Side-chain swaps in a minibinder against an SLT domain protein

Target, a transglycosylase SLT domain-containing protein from Alphaproteobacteria (possibly a single domain): MELVIRPALTFLNMEGAAAERLLLGTAIQESGCGLYLRQRNRGPALGIFQMEPATHQDIWNNWLRWQIAPRDRILGYLATQEAPDANRLVTDLFYAAILCRLHYRRIAEALPDANDLDALANYWKRHYNTLKGRGTVQEFTDNWKRFHGRTS

Starting binder, 69 residues: MSEREKVYKEVEEYLEFVEKNGISGPYMYEQLKIALELAKENPDDERYLANLKEQLAFLKEAYKASQEE

Structure prediction before any mutation:
């Protein structure tokens, strides 16, 4: 997973340990880093980060439209002149990581300290899972620790 | 004037500028307003000031892009 996340952040010039850990934690929480994609892909959310097509469209139409440098870099990678179908989030892990990073990058609240797992979990809950989502801060932290072989 | 106060003034002046001259990138405009409030609420946390500078840059880029269309 880090073999995809870190290159995606470098591609965007949006590096940082907090961003890396937030994206990794999001992938772990949302899909177990891909373990459950097929069983859960009957709903609107797509790919390893479980991004909804509406969110994908909003990033392109209401942020990337106005951010020419990252837009042109992403279009160059895609070899297209326009946003791809949201299904690209399922088939292209590098692209999925790019879009997840952009989702968080455009938010007014600063990223928490990279070493504060609880703060990262709360940031995910506020801005990605939100009040409507069923995931919890405790699930995020437990899943992170399980993935890395540690207990709380 | 502190570095932080200089940034706040720059952001406030730029928000006024785009309000007068046409808001391009409404999402970034709203996020910049929120980022300013968050930075003021967290005056001892340099992460909020750094993020405020980035949000300002995003809105400036949106205005520049609108002039090229």
């Amino acid at each position: 997973m880090e073999l995809v996340i870190r290159p995606a952040l470098t591609f965007l010039n949006m590096e940082g340990a907090a961003a890396e850990r937030l994206l990794l934690g999001t992938a772990i929480q949302e899909s177990g880093c891909g373990l459950y994609l097929r069983q859960r892909n009957r709903g609107p959310a797509l790919g390893i980060f479980q991004m909804e097509p509406a969110t994908h469209q909003d990033i392109w139409n209401n942020w990337l439209r106005w951010q020419i440098a990252p837009r042109d870099r992403i279009l160059g990678y895609l070899a297209t002149q326009e946003a791809p179908d949201a299904n690209r989030l399922v088939t292209d892990l590098f692209y999925a990581a790019i879009l997840c990073r952009l989702h968080y990058r455009r938010i007014a609240e600063a990223l928490p300290d990279a070493n504060d797992l609880d703060a990262l979990a709360n940031y995910w809950k506020r801005h990605y899972n939100t009040l409507k989502g069923r995931g919890t801060v405790q699930e995020f932290t437990d899943n992170w620790k399980r993935f890395h072989g540690r207990t709380s | 004037m502190s570095e932080r106060e200089k940034v706040y003034k720059e952001v406030e002046e730029y928000l006024e500028f785009v309000e007068k001259n046409g808001i391009s990138g409404p999402y970034m405009y709203e996020q910049l307003k929120i980022a300013l409030e968050l930075a003021k609420e967290n005056p001892d946390d340099e992460r909020y000031l750094a993020n405020l500078k980035e949000q300002l840059a995003f809105l400036k880029e949106a205005y520049k892009a609108s002039q090229e269309e």

The site comprised a mostly helical stretch of the target around Trp63, Trp66 and Gln67, and a second running from helical Arg105 and Arg106 into a loop through Asp113. The binder faced it mainly with its second and third helices. All structures and outcomes came from computed predictions, not experiments. Each round changed the best design so far and was compared with it. Below, swapped residues are the binder's and their contact partners are the target's.

Round 1 swapped Arg47 to Asn and Glu61 to Phe, and predicted binding was sharply reduced. Arg47 had rested against Pro112, while Glu61 had only grazed Trp66 and Gln67. Asparagine may have lacked the reach of arginine, but the variant could not be placed reliably, so its contacts were unknown.

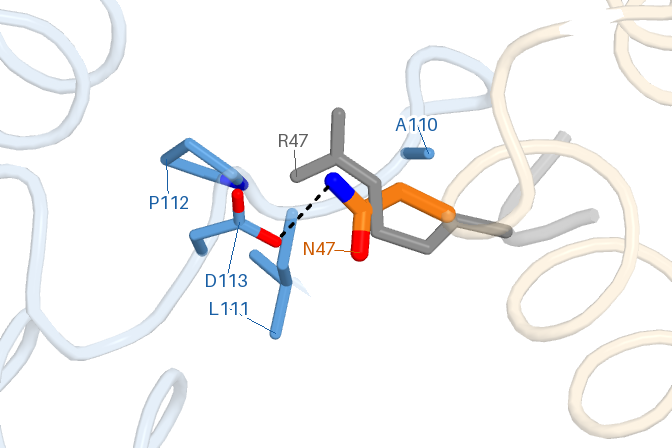
Arg47 to Asn near target Leu111 and Pro112, with the old side chain gray, the new one orange and target residues blue. In every panel, a dashed line is a polar contact in that particular model; some don't hold up in repeat predictions, and the text doesn't count them.

Round 2, Leu38 to Glu with Glu61 to Tyr, was far inferior by the score. Leu38 had lain against Glu109, so the swap risked bringing two negative charges together. The uncertain binding geometry left that inference untested.

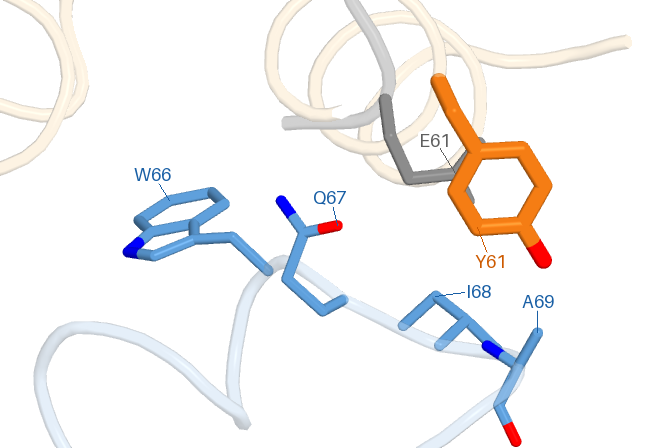
Glu61 to Tyr near target Trp66 and Gln67, overlaid on the earlier pose.

In round 3, Tyr27 to Arg and Arg47 to Ser had a strongly negative predicted effect, and no dependable complex emerged. The Tyr27 ring had packed against Trp63 and Arg106, where another positive charge could be repelled. Serine also offered little to cover Pro112.

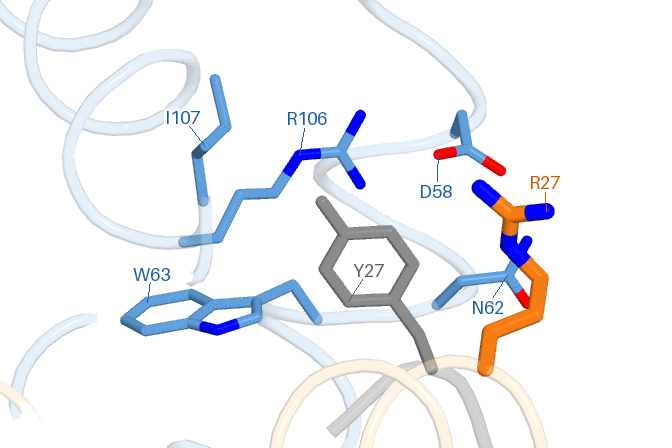
Tyr27 to Arg near target Trp63 and Arg106, overlaid on the earlier pose.

Round 4 combined Glu61 to Lys with Glu69 to Ala, making the design much less likely to bind, by the model. Alanine could not keep the salt bridge from Glu69 to Arg65, and lysine reversed the charge beside Gln67. Without a trustworthy structure, the cause stayed open.

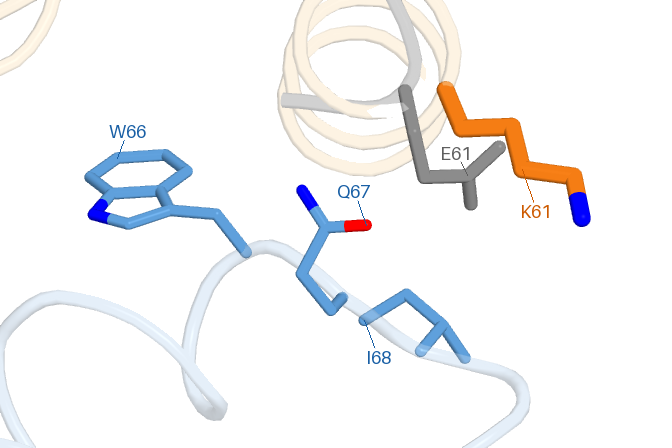
Glu61 to Lys near target Trp66 and Gln67, overlaid on the earlier pose.

With Gly25 to Pro and Gln55 to Glu, round 5 was expected to be a far weaker binder, and its position was unresolved. Gln55 had hydrogen-bonded to the Ile107 backbone, and glutamate lacks its amide donor. Proline may also have constrained the binder loop where Gly25 had brushed Trp66.

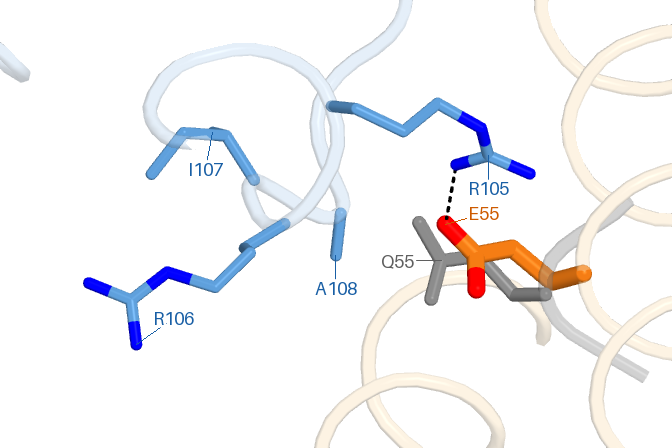
Gln55 to Glu beside target Arg106, Ile107 and Ala108.

Round 6 changed Phe58 to Asn and Ala65 to Met, and predicted binding fell steeply. Phe58 had touched Trp63, Gln67 and Arg105, and Ala65 had sat against Trp66 and Ile68. Lost ring packing or crowding by methionine was plausible, though no reliable arrangement was found.

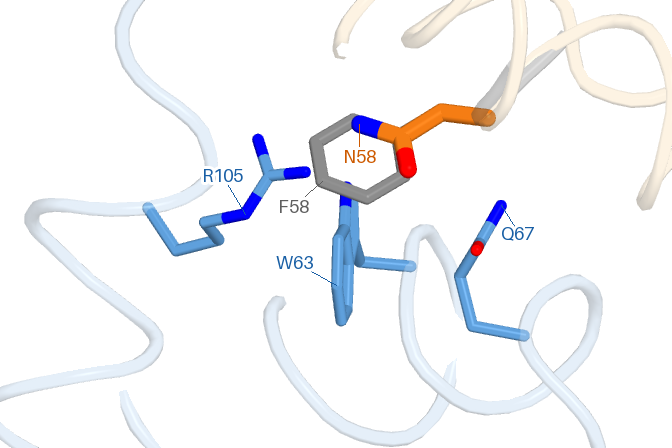
Phe58 to Asn among target Trp63, Gln67 and Arg105.

Round 7, Tyr48 to Val and Ala62 to Phe, was also far inferior by the score, with no settled placement. Valine may have been too short to replace Tyr48 against Ala110, and phenylalanine too large for the space Ala62 filled against Trp66.

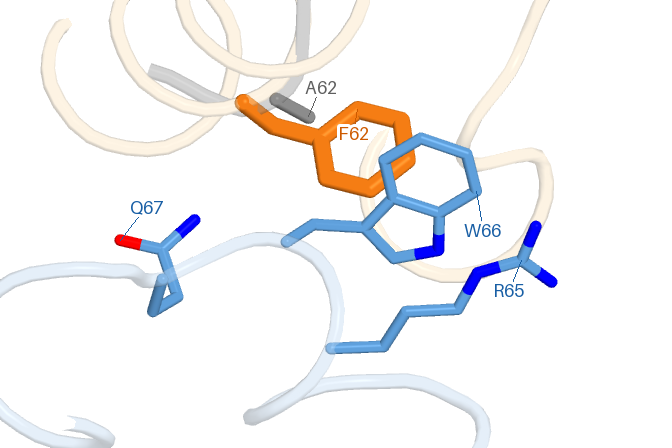
Ala62 to Phe beside target Trp66, overlaid on the earlier pose.

Round 8 swapped Phe58 to Asp and Glu61 to Met, and predicted binding was improved. Asp58 gave up the ring's packing on Trp63 and Arg105 but formed a salt bridge with Arg105, keeping the packing and backbone hydrogen bond with Gln67. Met61 settled against Gln67, which glutamate had hardly reached. Elsewhere, binder Asn51 lost its hydrogen bond to Arg105. Charge pairing and added packing probably outweighed the losses, although neither swap was tested alone. Both were carried forward.

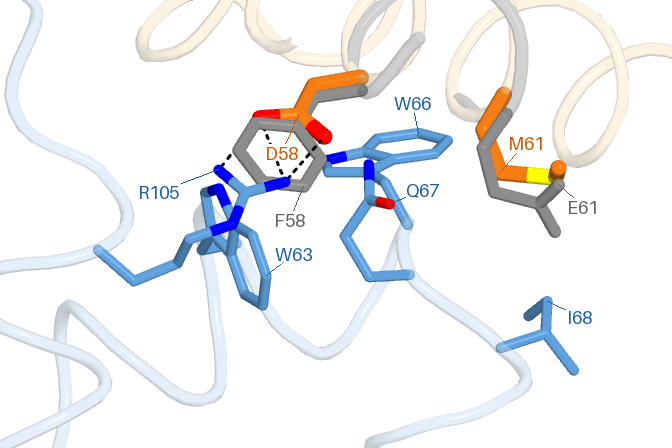
Phe58 to Asp and Glu61 to Met near target Trp63, Gln67 and Arg105.

In round 9, Glu54 to Trp and Glu69 to Tyr had a large negative predicted effect. Trp54 still lay against Arg105 but could not make the salt bridge that Glu54 had. Glu69 had by then only skimmed Trp66, and Tyr69 found no lasting partner. The lost charge pair seemed the likelier cause.

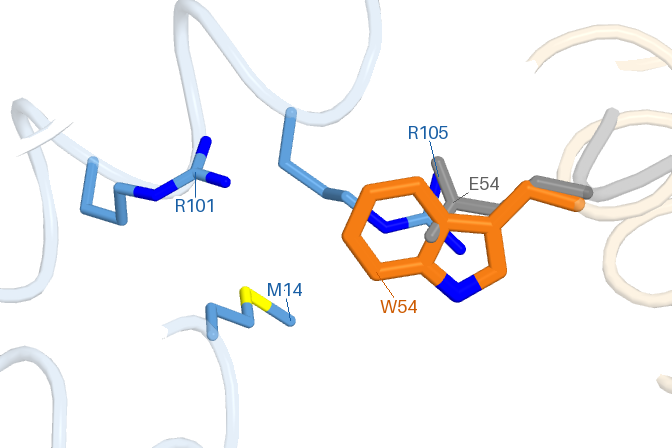
Glu54 to Trp near target Arg101 and Arg105.

Round 10 paired Met28 to Leu with Gln55 to Asp and was much less likely to bind, by the model, which could not position it confidently. Met28 had spanned Trp63, Trp66 and Gln67, a surface that branched leucine might fit poorly. Aspartate, like glutamate earlier, removed the amide that had bonded to the Ile107 backbone.

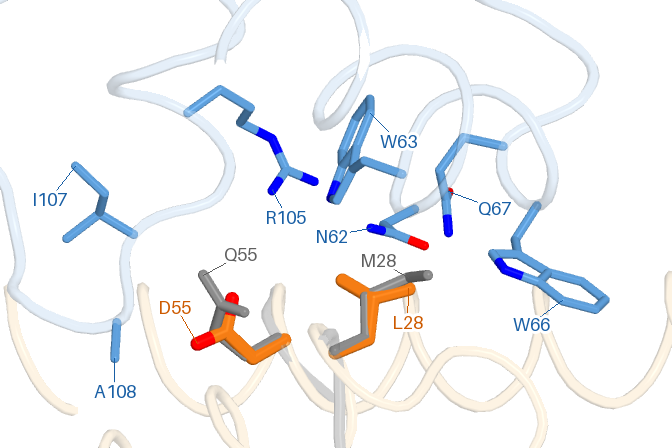
Met28 to Leu and Gln55 to Asp near target Trp63, Trp66 and Ile107, overlaid on the earlier pose.

Round 11, Gly25 to Asn and Arg47 to His, greatly reduced predicted binding and left the geometry uncertain. In the best design so far, Arg47 both covered Pro112 and hydrogen-bonded to the Leu111 backbone. Histidine was probably too short for both roles, and asparagine added bulk near Trp66.

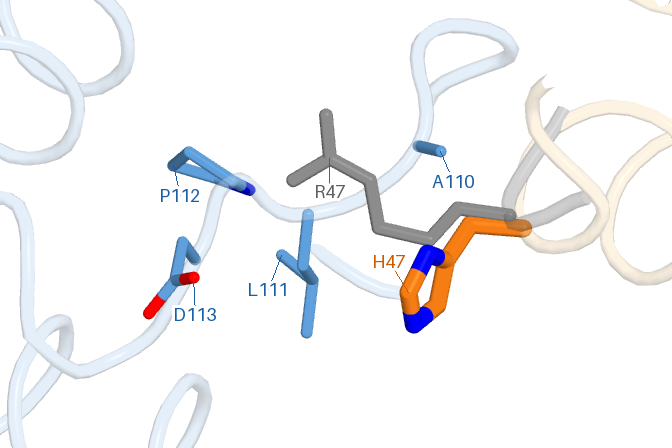
Arg47 to His near target Leu111 and Pro112.

After Gly25 to Tyr and Ala35 to Leu in round 12, a far weaker binder was expected. Both swaps enlarged small residues, one near Trp66 and the other directly against Ala108. Crowding was a reasonable guess, but no credible complex was available to confirm it.

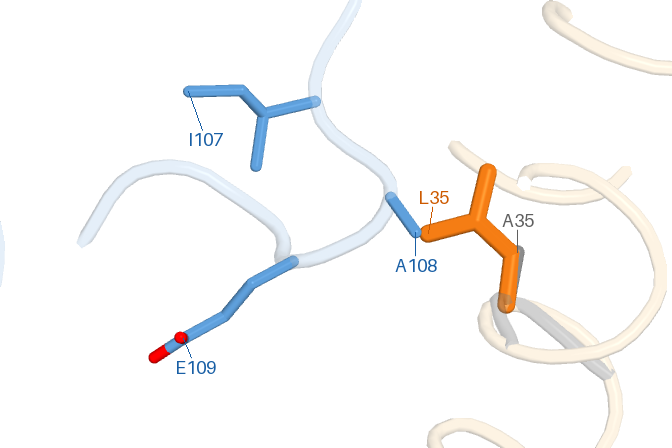
Ala35 to Leu beside target Ala108, overlaid on the earlier pose.

Round 13 combined Gly25 to Asn with Tyr27 to Phe and was far inferior by the score. Phenylalanine removed only the hydroxyl from the ring lying on Trp63 and Arg106, while the binder loop again lost its flexible glycine. The placement was too doubtful to separate these effects.

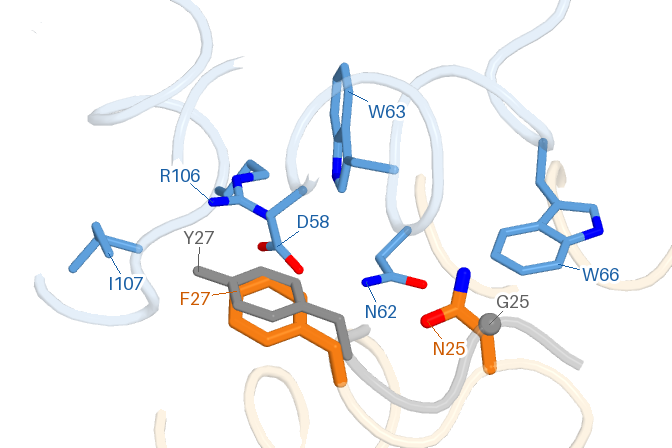
Tyr27 to Phe and Gly25 to Asn near target Trp63, Trp66 and Arg106.

Round 14 paired Tyr27 to Phe with Leu38 to Val, and the predicted effect was strongly negative. Phe27 kept Arg106 but lost Trp63. The shorter Val38 no longer held Ala108 or Glu109, and binder Ser24 came away from Trp66. Packing thus thinned at both ends of the second helix, which may explain the result.

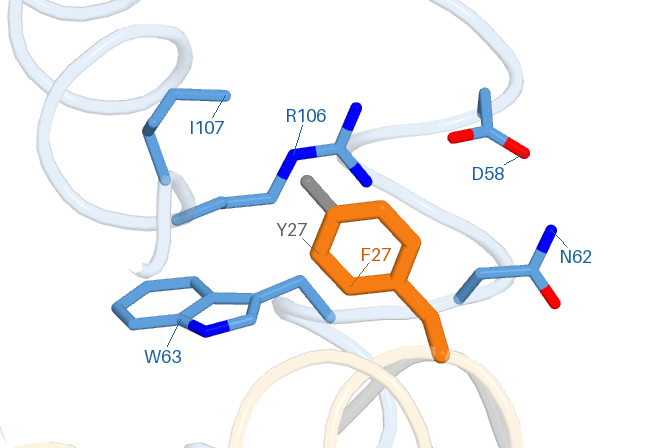
Tyr27 to Phe near target Trp63 and Arg106.

Round 15 swapped Asn51 to Ala and Glu69 to Met, and the design was expected to be a stronger binder. Ala51 stayed against Ala110 but gave up the hydrogen bond to the Ala108 backbone, while binder Gln55 gained packing on Ala108. Met69 lay along Arg65 and Trp66, where glutamate had made little contact. A closer fit at the target loop, better cover of the tryptophan, or both could account for the gain. Both swaps were retained.

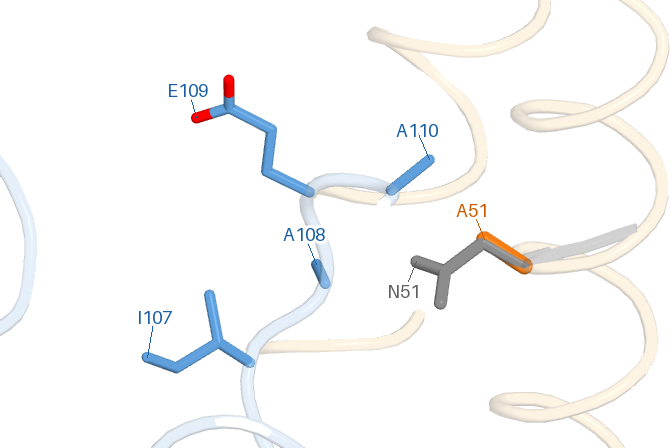
Asn51 to Ala beside target Ala108 and Ala110.

In round 16, Arg47 to Lys and Asp58 to Glu sharply reduced predicted binding, leaving no convincing complex. Both charges were preserved, so shape probably mattered. Lysine lacks the flat guanidinium group that Arg47 offered near Leu111 and Pro112, and longer glutamate may have misaligned the salt bridge to Arg105.

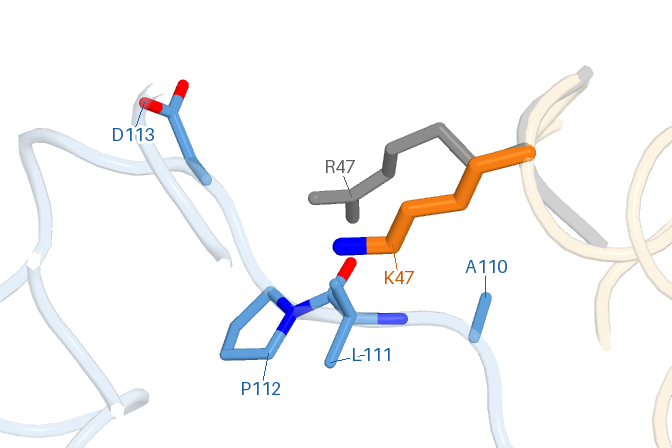
Arg47 to Lys near target Leu111 and Pro112, overlaid on the earlier pose.

The best design overall came from round 15 and carried Ala51, Asp58, Met61 and Met69. It was far superior to the start by the score, and its interface was predicted with confidence.

Final binder: MSEREKVYKEVEEYLEFVEKNGISGPYMYEQLKIALELAKENPDDERYLAALKEQLADLKMAYKASQEM

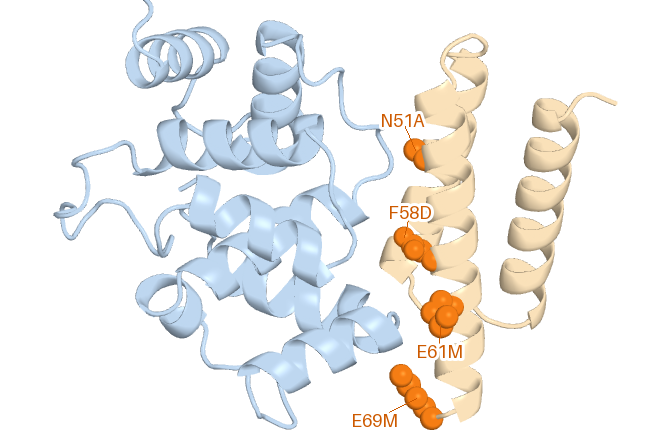
The final complex, with the target pale blue, the binder pale orange and side chains that differ from the start as orange spheres.

The predictions favored a binder that covered target Trp63, Trp66 and Gln67 with Tyr27, Met28, Met61 and Met69, and paired target Arg105 with the acids Glu54 and Asp58. They favored hydrogen bonds to the backbone of the target loop from Gln31, Gln55 and Arg47, with Leu38 and Tyr48 packed against Glu109 and Ala110. Small residues appeared to suit binder positions 25, 35, 51, 62 and 65.

Because swaps always came in pairs, the cautions apply only tentatively to single residues. The predictions disfavored designs that replaced binder Gly25, Tyr27, Leu38 or Arg47, put an acid at 55, lost the acid at 54, or added bulk at 35, 62 or 65. At 61 and 69, flexible methionine appeared in the favored designs, whereas aromatic rings appeared only in disfavored ones.